Interviewer: The target is a META domain-containing protein from Rhodobacterales: MPMRALIALLLISGCMRDETVSAYGAADVTWRLQELNGTAVSAPMTLEFLEGGALRGDAPCNQFNGLNTAPYPWFEVTQLILTERACPNLGAEVEFLSALQSMQQSEIAGATLILRHEDGREMVFSAGD

The starting binder is a nanobody, numbered sequentially: QVQLQESGGGLVQAGGSLRLSCAASGIISRILLMAWYRQTPGKQRERIAIIYDDGHILYVDSVKGRFTISRDDAKNTMYLQMNSLIPEDTAVYYCNLFTLKNSLLGTFWGRGTQVTVSS

Co-folded model of the target and the binder:
Amino acid sequence: MPMRALIALLLISGCMRDETVSAYGAADVTWRLQELNGTAVSAPMTLEFLEGGALRGDAPCNQFNGLNTAPYPWFEVTQLILTERACPNLGAEVEFLSALQSMQQSEIAGATLILRHEDGREMVFSAGD
Amino acid sequence: QVQLQESGGGLVQAGGSLRLSCAASGIISRILLMAWYRQTPGKQRERIAIIYDDGHILYVDSVKGRFTISRDDAKNTMYLQMNSLIPEDTAVYYCNLFTLKNSLLGTFWGRGTQVTVSS
């Protein structure tokens, strides 16, 4: 049988692979938000992808963490948790976090990470040092 | 559990006015953002008005000067006053909340209310 059932392959055994965006170039990078829905941002906001689908980052005033277990190129943040420091720039922080929670797709293009919603909204991040 | 209920929609003549309400129940959490969206058949849902926890308000250009968002914190209710209505304002209108409770962020939507503007 040419199939070689080999398929049997078997091989697959023991494979609990990370299929999220972190396996496709996003891991071990601090992603810095450059644009939100086409508008350049003025406050530093960051995103990092960790093991097990975990993510974390800095909003203008607070730090956050959450999960993305969707396989690349999909994206879905769940369990988004935010520290509760006082925030004079609350609008920017809320806009960033609500956008992040709504995004449905991800794209890695070299040193650029783009998160997208089906309605055309997007977040553009660049790799930082 | 947070539930949102829109009301105040209906049929109105062009040039008329409507006031939409969004009553929130079950909220024990902090509201960071309240927004109105609208959607016409075959188009994507559009965010048209926002009020943030700090009182900042934003509108899309198509409704500026005609629509006014406001809130009554005592009643956990948001309003959208819509004046000088035109047929292009015909849509289902949705309210939206973004909240914080015990460090956890949350997003909630109402079921929507139909607004129809006849010529």
């Amino acid at each position: 049988m040419p199939m070689r059932a080999l398929i049997a392959l078997l091989l697959i055994s023991g494979c609990m692979r990370d299929e999220t965006v972190s396996a496709y170039g996003a891991a071990d990078v601090t992603w810095r938000l450059q644009e939100l829905n086409g508008t350049a941002v003025s406050a530093p906001m960051t995103l990092e992808f960790l093991e097990g689908g975990a993510l974390r980052g800095d909003a203008p005033c607070n730090q956050f963490n959450g999960l993305n277990t969707a396989p690349y190129p999909w994206f879905e943040v769940t369990q988004l948790i935010l520290t509760e420091r006082a925030c004079p720039n609350l609008g920017a922080e809320v806009e960033f976090l609500s956008a992040l929670q709504s995004m449905q797709q991800s794209e890695i293009a070299g040193a650029t990470l783009i998160l997208r919603h089906e309605d055309g909204r997007e977040m553009v991040f660049s790799a930082g040092d | 559990q947070v539930q949102l209920q829109e009301s105040g929609g209906g049929l109105v003549q062009a040039g008329g006015s409507l006031r939409l309400s969004c009553a929130a129940s079950g909220i024990i959490s902090r509201i960071l953002l309240m927004a109105w969206y609208r959607q016409t058949p075959g188009k994507q849902r559009e965010r048209i008005a926002i009020i943030y926890d700090d009182g900042h308000i934003l509108y899309v250009d198509s409704v500026k000067g005609r629509f006014t968002i406001s809130r009554d914190d005592a009643k956990n209710t948001m309003y959208l006053q819509m004046n000088s209505l035109i047929p292009e304002d015909t849509a289902v209108y949705y309210c939206n909340l973004f909240t914080l409770k015990n460090s956890l962020l949350g997003t909630f939507w109402g079921r929507g209310t139909q607004v129809t503007v006849s010529s």

All structures and outcomes here come from computation, not experiment.

For predicted binding, is the binder's R30Y/L33K variant an improvement or a regression?

Designer: A regression. In CDR1, L33 rests against target V94, while R30 only grazes target L90. The variant has no reliable placement on the target. A charged lysine beside the hydrophobic valine may be the problem, though the substitutions are not separated.

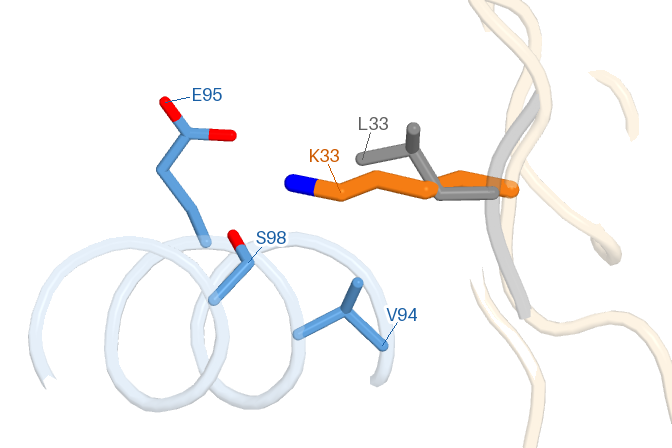
L33K overlaid on the starting pose near target V94, E95 and S98, with the old side chain gray, the new one orange and target residues blue. In every panel, a dashed line is a polar contact in that particular model; a bond that most other predictions lack is treated as absent in the text.

Interviewer: Does Y52H/S103T/L104S raise predicted binding?

Designer: No, it lowers it. In the starting design, Y52 covers target G91 and V94 and hydrogen-bonds to E95. Binder S103 hydrogen-bonds to target L82 and E84, and L104 leans on target Q79. The new arrangement is uncertain, but histidine and serine plausibly offer less packing surface than the residues they replace.

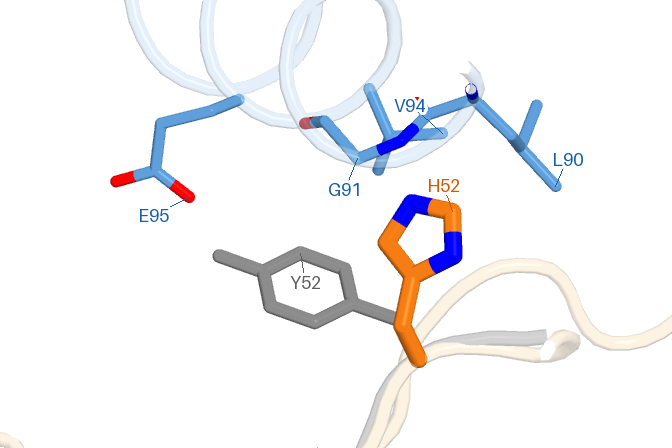
Y52H overlaid on the starting pose beside target G91, V94 and E95.

Interviewer: What is your verdict on L105D: a help, a hindrance, or neither?

Designer: A predicted hindrance. L105, in CDR3, pairs its backbone with target L80 and nestles among target L80, L82 and L97. With aspartate, no dependable pose emerges, probably because burying a charge among leucines is costly.

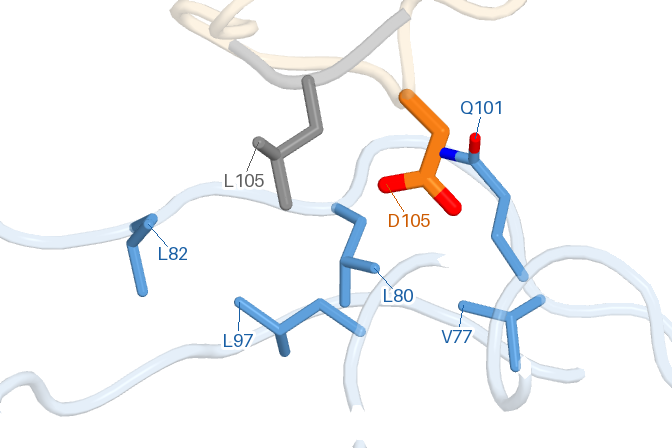
L105D overlaid on the starting pose among target L80, L82 and L97.

Interviewer: After L33A/S103G/G106Q, does the binder attach better?

Designer: Yes, it is predicted to attach far better, and this becomes the current lead. A33 only brushes target V94, and Q106 has no stable partner where glycine grazed target Q101. G103 gives up serine's side-chain hydrogen bond to target E84 but keeps the backbone bonds to L82 and E84. Binder L100 also gains contact with target L82. Glycine may let the loop settle more comfortably, but no single substitution can take the credit.

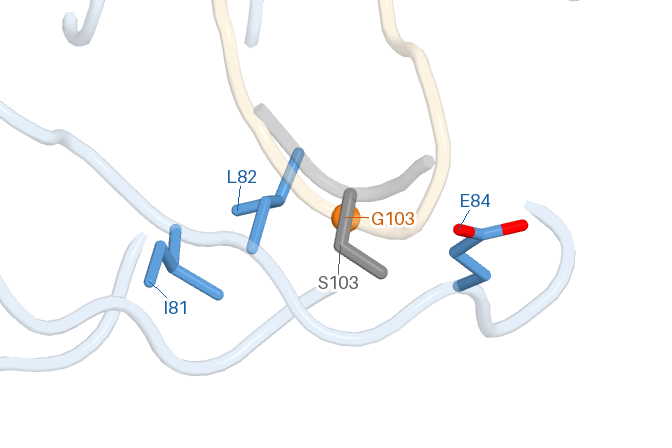
S103G beside target I81, L82 and E84.

Interviewer: Is it fair to say that L100I/T107I outperforms the current lead?

Designer: No, it is predicted to underperform by a wide margin. Binder L100 lies against target L82 and E84, and T107 hydrogen-bonds to target Q101. Isoleucine branches closer to the backbone than leucine and lacks threonine's hydroxyl. That might disturb CDR3, but the variant's pose is too uncertain to tell.

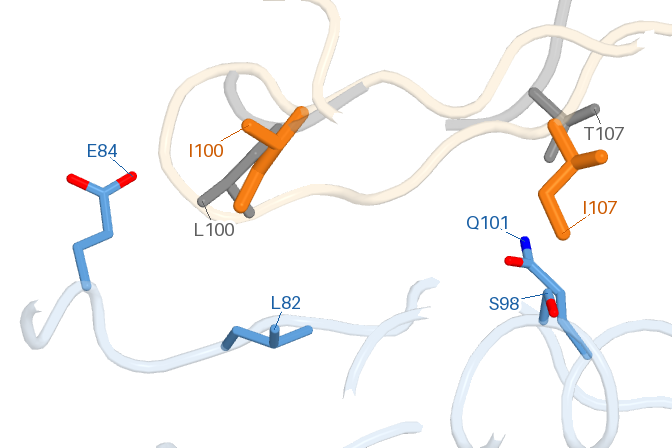
L100I/T107I with target L82, E84, S98 and Q101.

Interviewer: Is L105F/T107E neutral for binding?

Designer: No, it is beneficial in the predictions, and both substitutions carry forward. F105 keeps the backbone bond to target L80 and the packing with L80 and L97, while trading L82 for S98 and Q101 on the target helix. E107 loses the hydrogen bond to target Q101, and binder F98 loses contact with target L97. The larger ring may fill this site well enough to outweigh those losses.

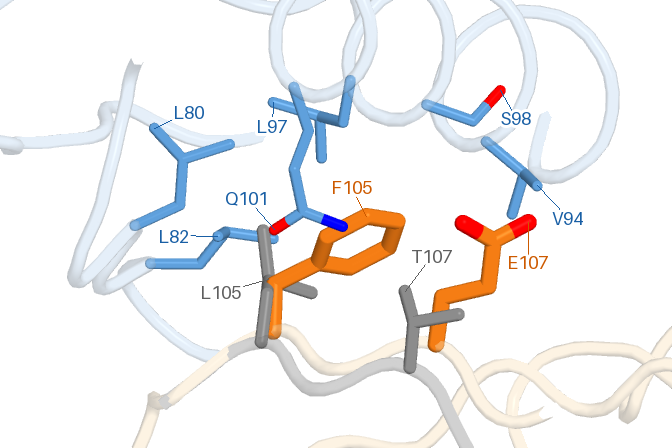
L105F/T107E with target L80, L97, S98 and Q101.

Interviewer: Is L104N an improvement or a regression over the current lead?

Designer: A large predicted regression. L104 lies across Q79 and I81 on the target strand, whereas asparagine merely skims target L80 and I81. Since this substitution stands alone, it suggests that a nonpolar side chain is valuable over that strand.

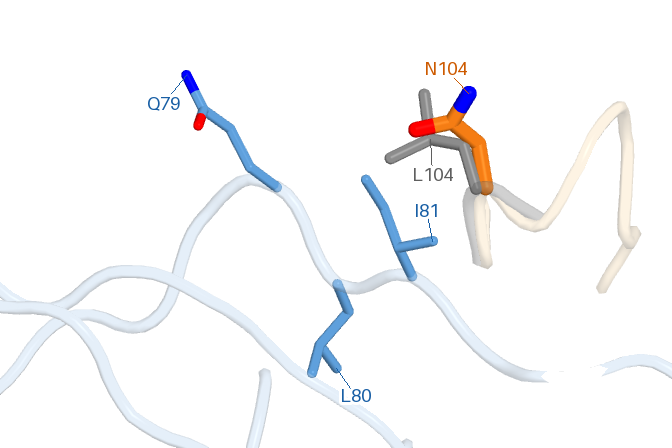
L104N beside target Q79, L80 and I81.

Interviewer: Does L100S/F105P raise binding?

Designer: No, computed binding falls sharply, with no trustworthy pose. In the current lead, L100 meets target L82 and E84, and F105 bridges the target's strand and helix. Serine offers little packing, while proline lacks both the aromatic ring and a backbone NH, which could break the pairing with target L80.

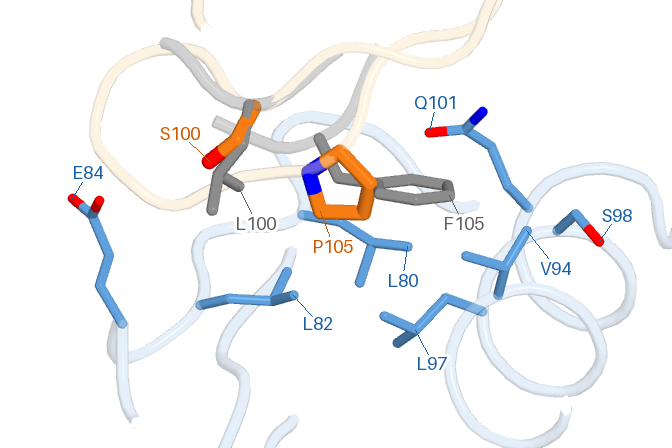
L100S/F105P overlaid on the earlier pose near target L80, L82, E84 and L97.

Interviewer: Is Y52Q/D54V/F98I/G103Y a help, a hindrance, or neither?

Designer: A major hindrance, by prediction. Along the target helix, binder Y52 contacts L90, G91 and V94, binder D54 contacts L90, and binder F98 contacts V94 and S98. G103 holds target L82 and E84 through its backbone. With all these sites altered and no reliable pose, the cause stays open.

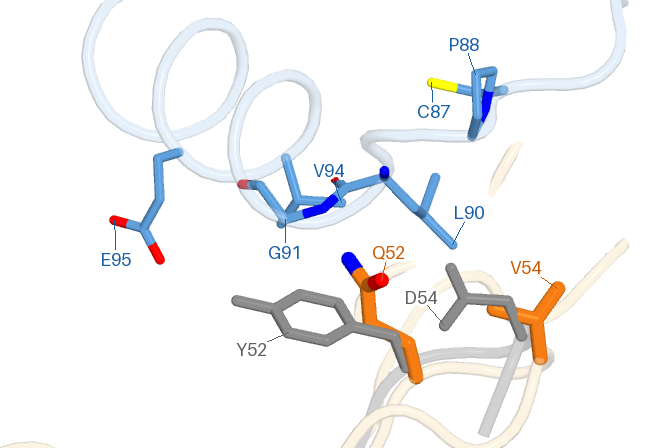
Y52Q/D54V overlaid on the earlier pose near target L90, G91 and V94.

Interviewer: With F98H, does the binder attach better than before?

Designer: Yes, modelled attachment is better, making this the current lead. Histidine stays against target S98 but lets go of V94, and the backbone of binder F105 gains a hydrogen bond to target Q101. The smaller, more polar ring may suit the neighboring serine and let CDR3 sit more snugly.

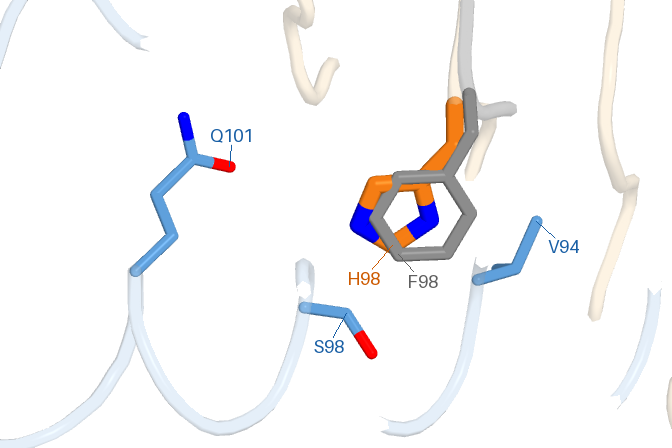
F98H with target V94, S98 and Q101.

Interviewer: Does Y52K/L100V/G103D/F105Y outperform the current lead?

Designer: No, it is predicted to do far worse, and its placement is unresolved. The substitutions alter Y52 at target E95, L100 at target L82, G103 along the target strand, and F105 among the target's leucines. Aspartate could repel target E84, and tyrosine's hydroxyl could be awkward to bury, but neither effect is isolated.

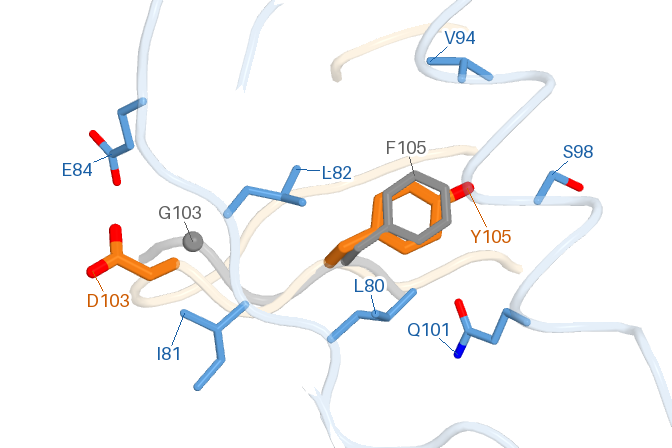
G103D/F105Y with target L80, L82, E84 and Q101.

Interviewer: Is S29A/D53G/H56D/N102R a neutral change?

Designer: No, it brings a predicted benefit and becomes the current lead. The contacts do not explain why. Before and after, binder positions 29 and 56 have no lasting partner, 53 grazes target L90, and 102 grazes target E84. Arginine might add attraction toward that glutamate, though no salt bridge appears.

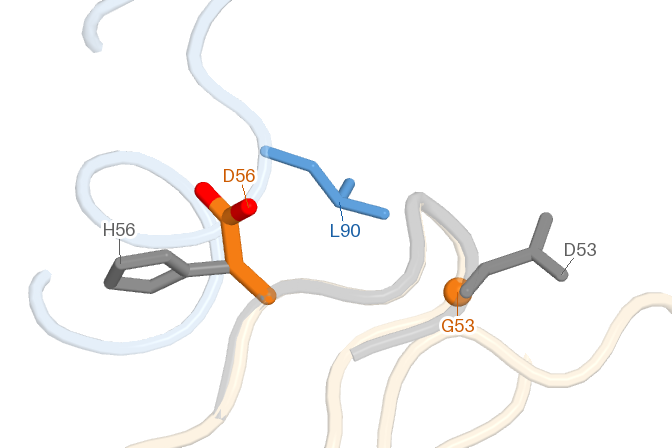
D53G/H56D with target L90.

Interviewer: Is Y52F/L100W an improvement or a regression?

Designer: A large regression in predicted binding. F52 still covers target G91 and V94 but loses tyrosine's packing and hydrogen bond with E95. W100 keeps target L82 and adds E84, and binder L104 gains packing with target Q79. Added contact is evidently not enough: the missing hydroxyl, the bulky tryptophan or both may be responsible.

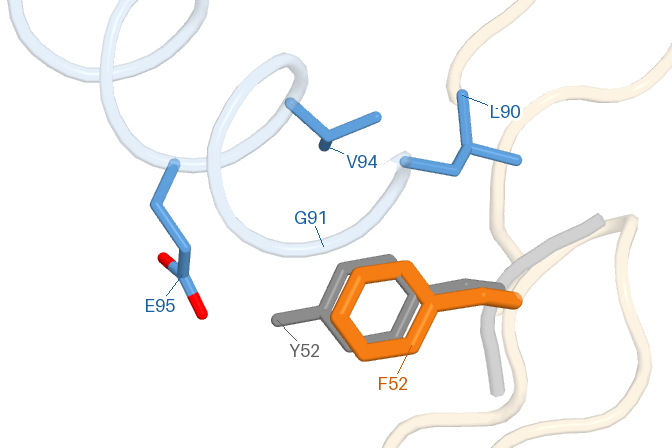
Y52F beside target G91, V94 and E95.

Interviewer: Does Y52R/G53L/F105L raise binding?

Designer: No, it is expected to lower it greatly, and no convincing pose results. Arginine replaces the ring lying on the target helix, L53 adds bulk near target L90, and L105 removes the ring reaching target S98 and Q101. Earlier designs dock with leucine at 105, so I suspect the CDR2 substitutions contribute.

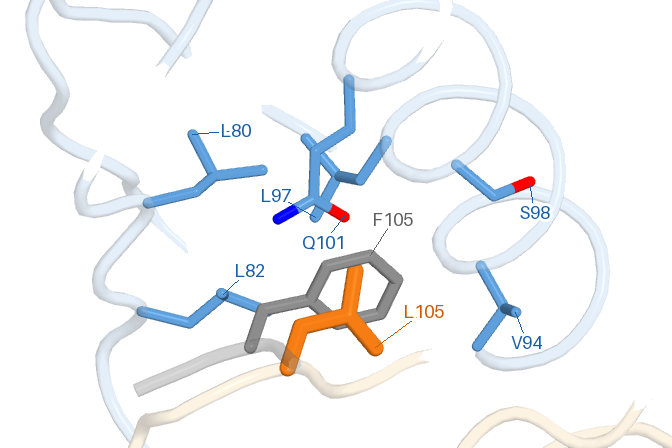
F105L overlaid on the earlier pose among target L80, L82, L97, S98 and Q101.

Interviewer: What about G53A: a help, a hindrance, or neither?

Designer: Neither, really. Predicted binding is about the same, and the current lead keeps glycine. Both residues make only glancing contact with target L90, so there seems to be room for a methyl group but little to gain from it.

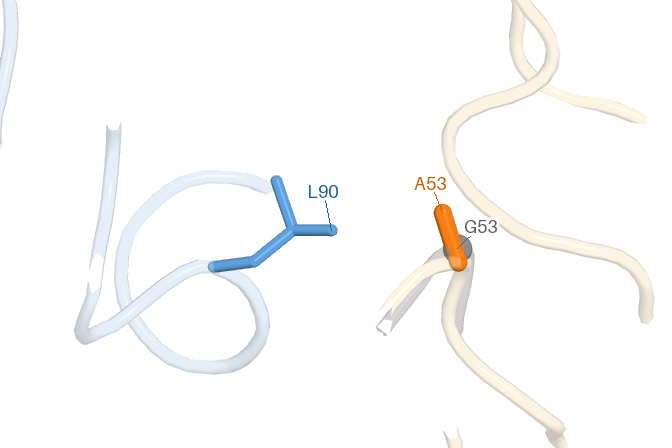
G53A near target L90.

Interviewer: After Y52Q/G53N/L104E, does the binder attach better?

Designer: No, it is predicted to attach far less well. Q52 meets target L90 in place of G91, V94 and E95, N53 has no steady partner, and E104 sets a charge against hydrophobic target I81. Elsewhere, binder R30 gains a salt bridge to target E84 and R47 a hydrogen bond to target G91, while Q44 moves from target D119 to R121. Binder D54 and F105 lose target L90 and S98, respectively. Together, these changes suggest a shift into a less favorable fit.

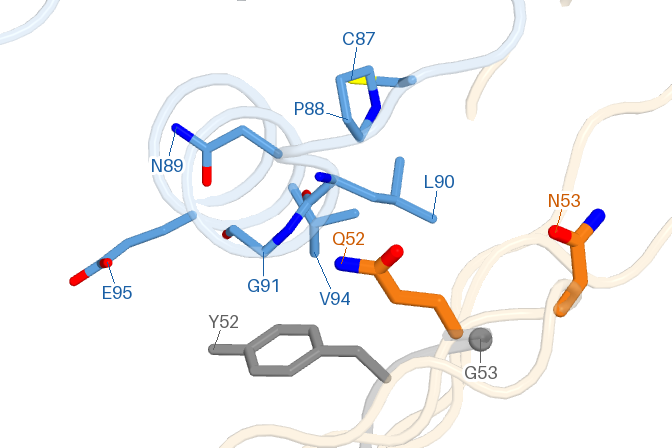
Y52Q/G53N with target L90, G91, V94 and E95.

Interviewer: Which design comes out best overall?

Designer: The one carrying S29A/L33A/D53G/H56D/F98H/N102R/S103G/L105F/G106Q/T107E. It has a confidently modelled interface and is predicted to bind far better than the start. Its sequence is: QVQLQESGGGLVQAGGSLRLSCAASGIIARILAMAWYRQTPGKQRERIAIIYGDGDILYVDSVKGRFTISRDDAKNTMYLQMNSLIPEDTAVYYCNLHTLKRGLFQEFWGRGTQVTVSS

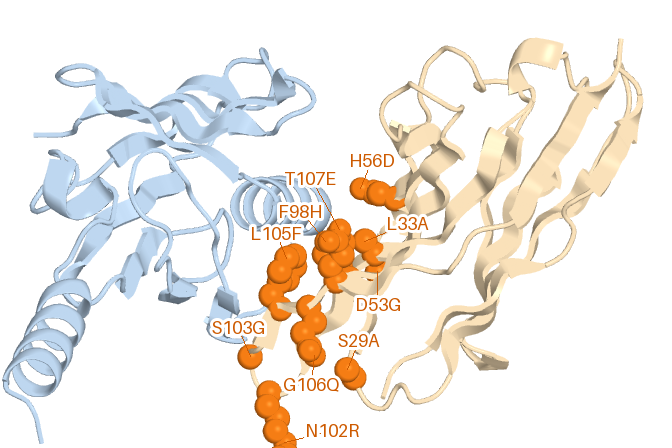
The final complex, with the target pale blue, the binder pale orange and side chains that differ from the start as orange spheres.

Interviewer: What does this target want from a binder?

Designer: The predictions favor a CDR3 that pairs its backbone with the target strand, through G103 to target L82 and F105 to target L80. Position 105 suits a large hydrophobic side chain that reaches both the target's leucines and its helix. Leucine is favored at 104, over the strand, and retained at 100, against target L82. At binder position 98, histidine is preferred to phenylalanine.

Against the target helix, the favored design keeps Y52, whose ring covers target G91 and V94 and whose hydroxyl can bond to E95. Every variant replacing it fares worse, although each carries other substitutions too. Support comes from binder L32 on target V94, D54 on target L90, and the framework, where R47 forms a salt bridge with target E95 and Q44 meets target D119.

The predictions argue most directly against aspartate at 105 and asparagine at 104. Combined substitutions also caution against proline at 105, other polar residues at 104, bulky or charged residues at 103, lysine at 33, and replacing L100.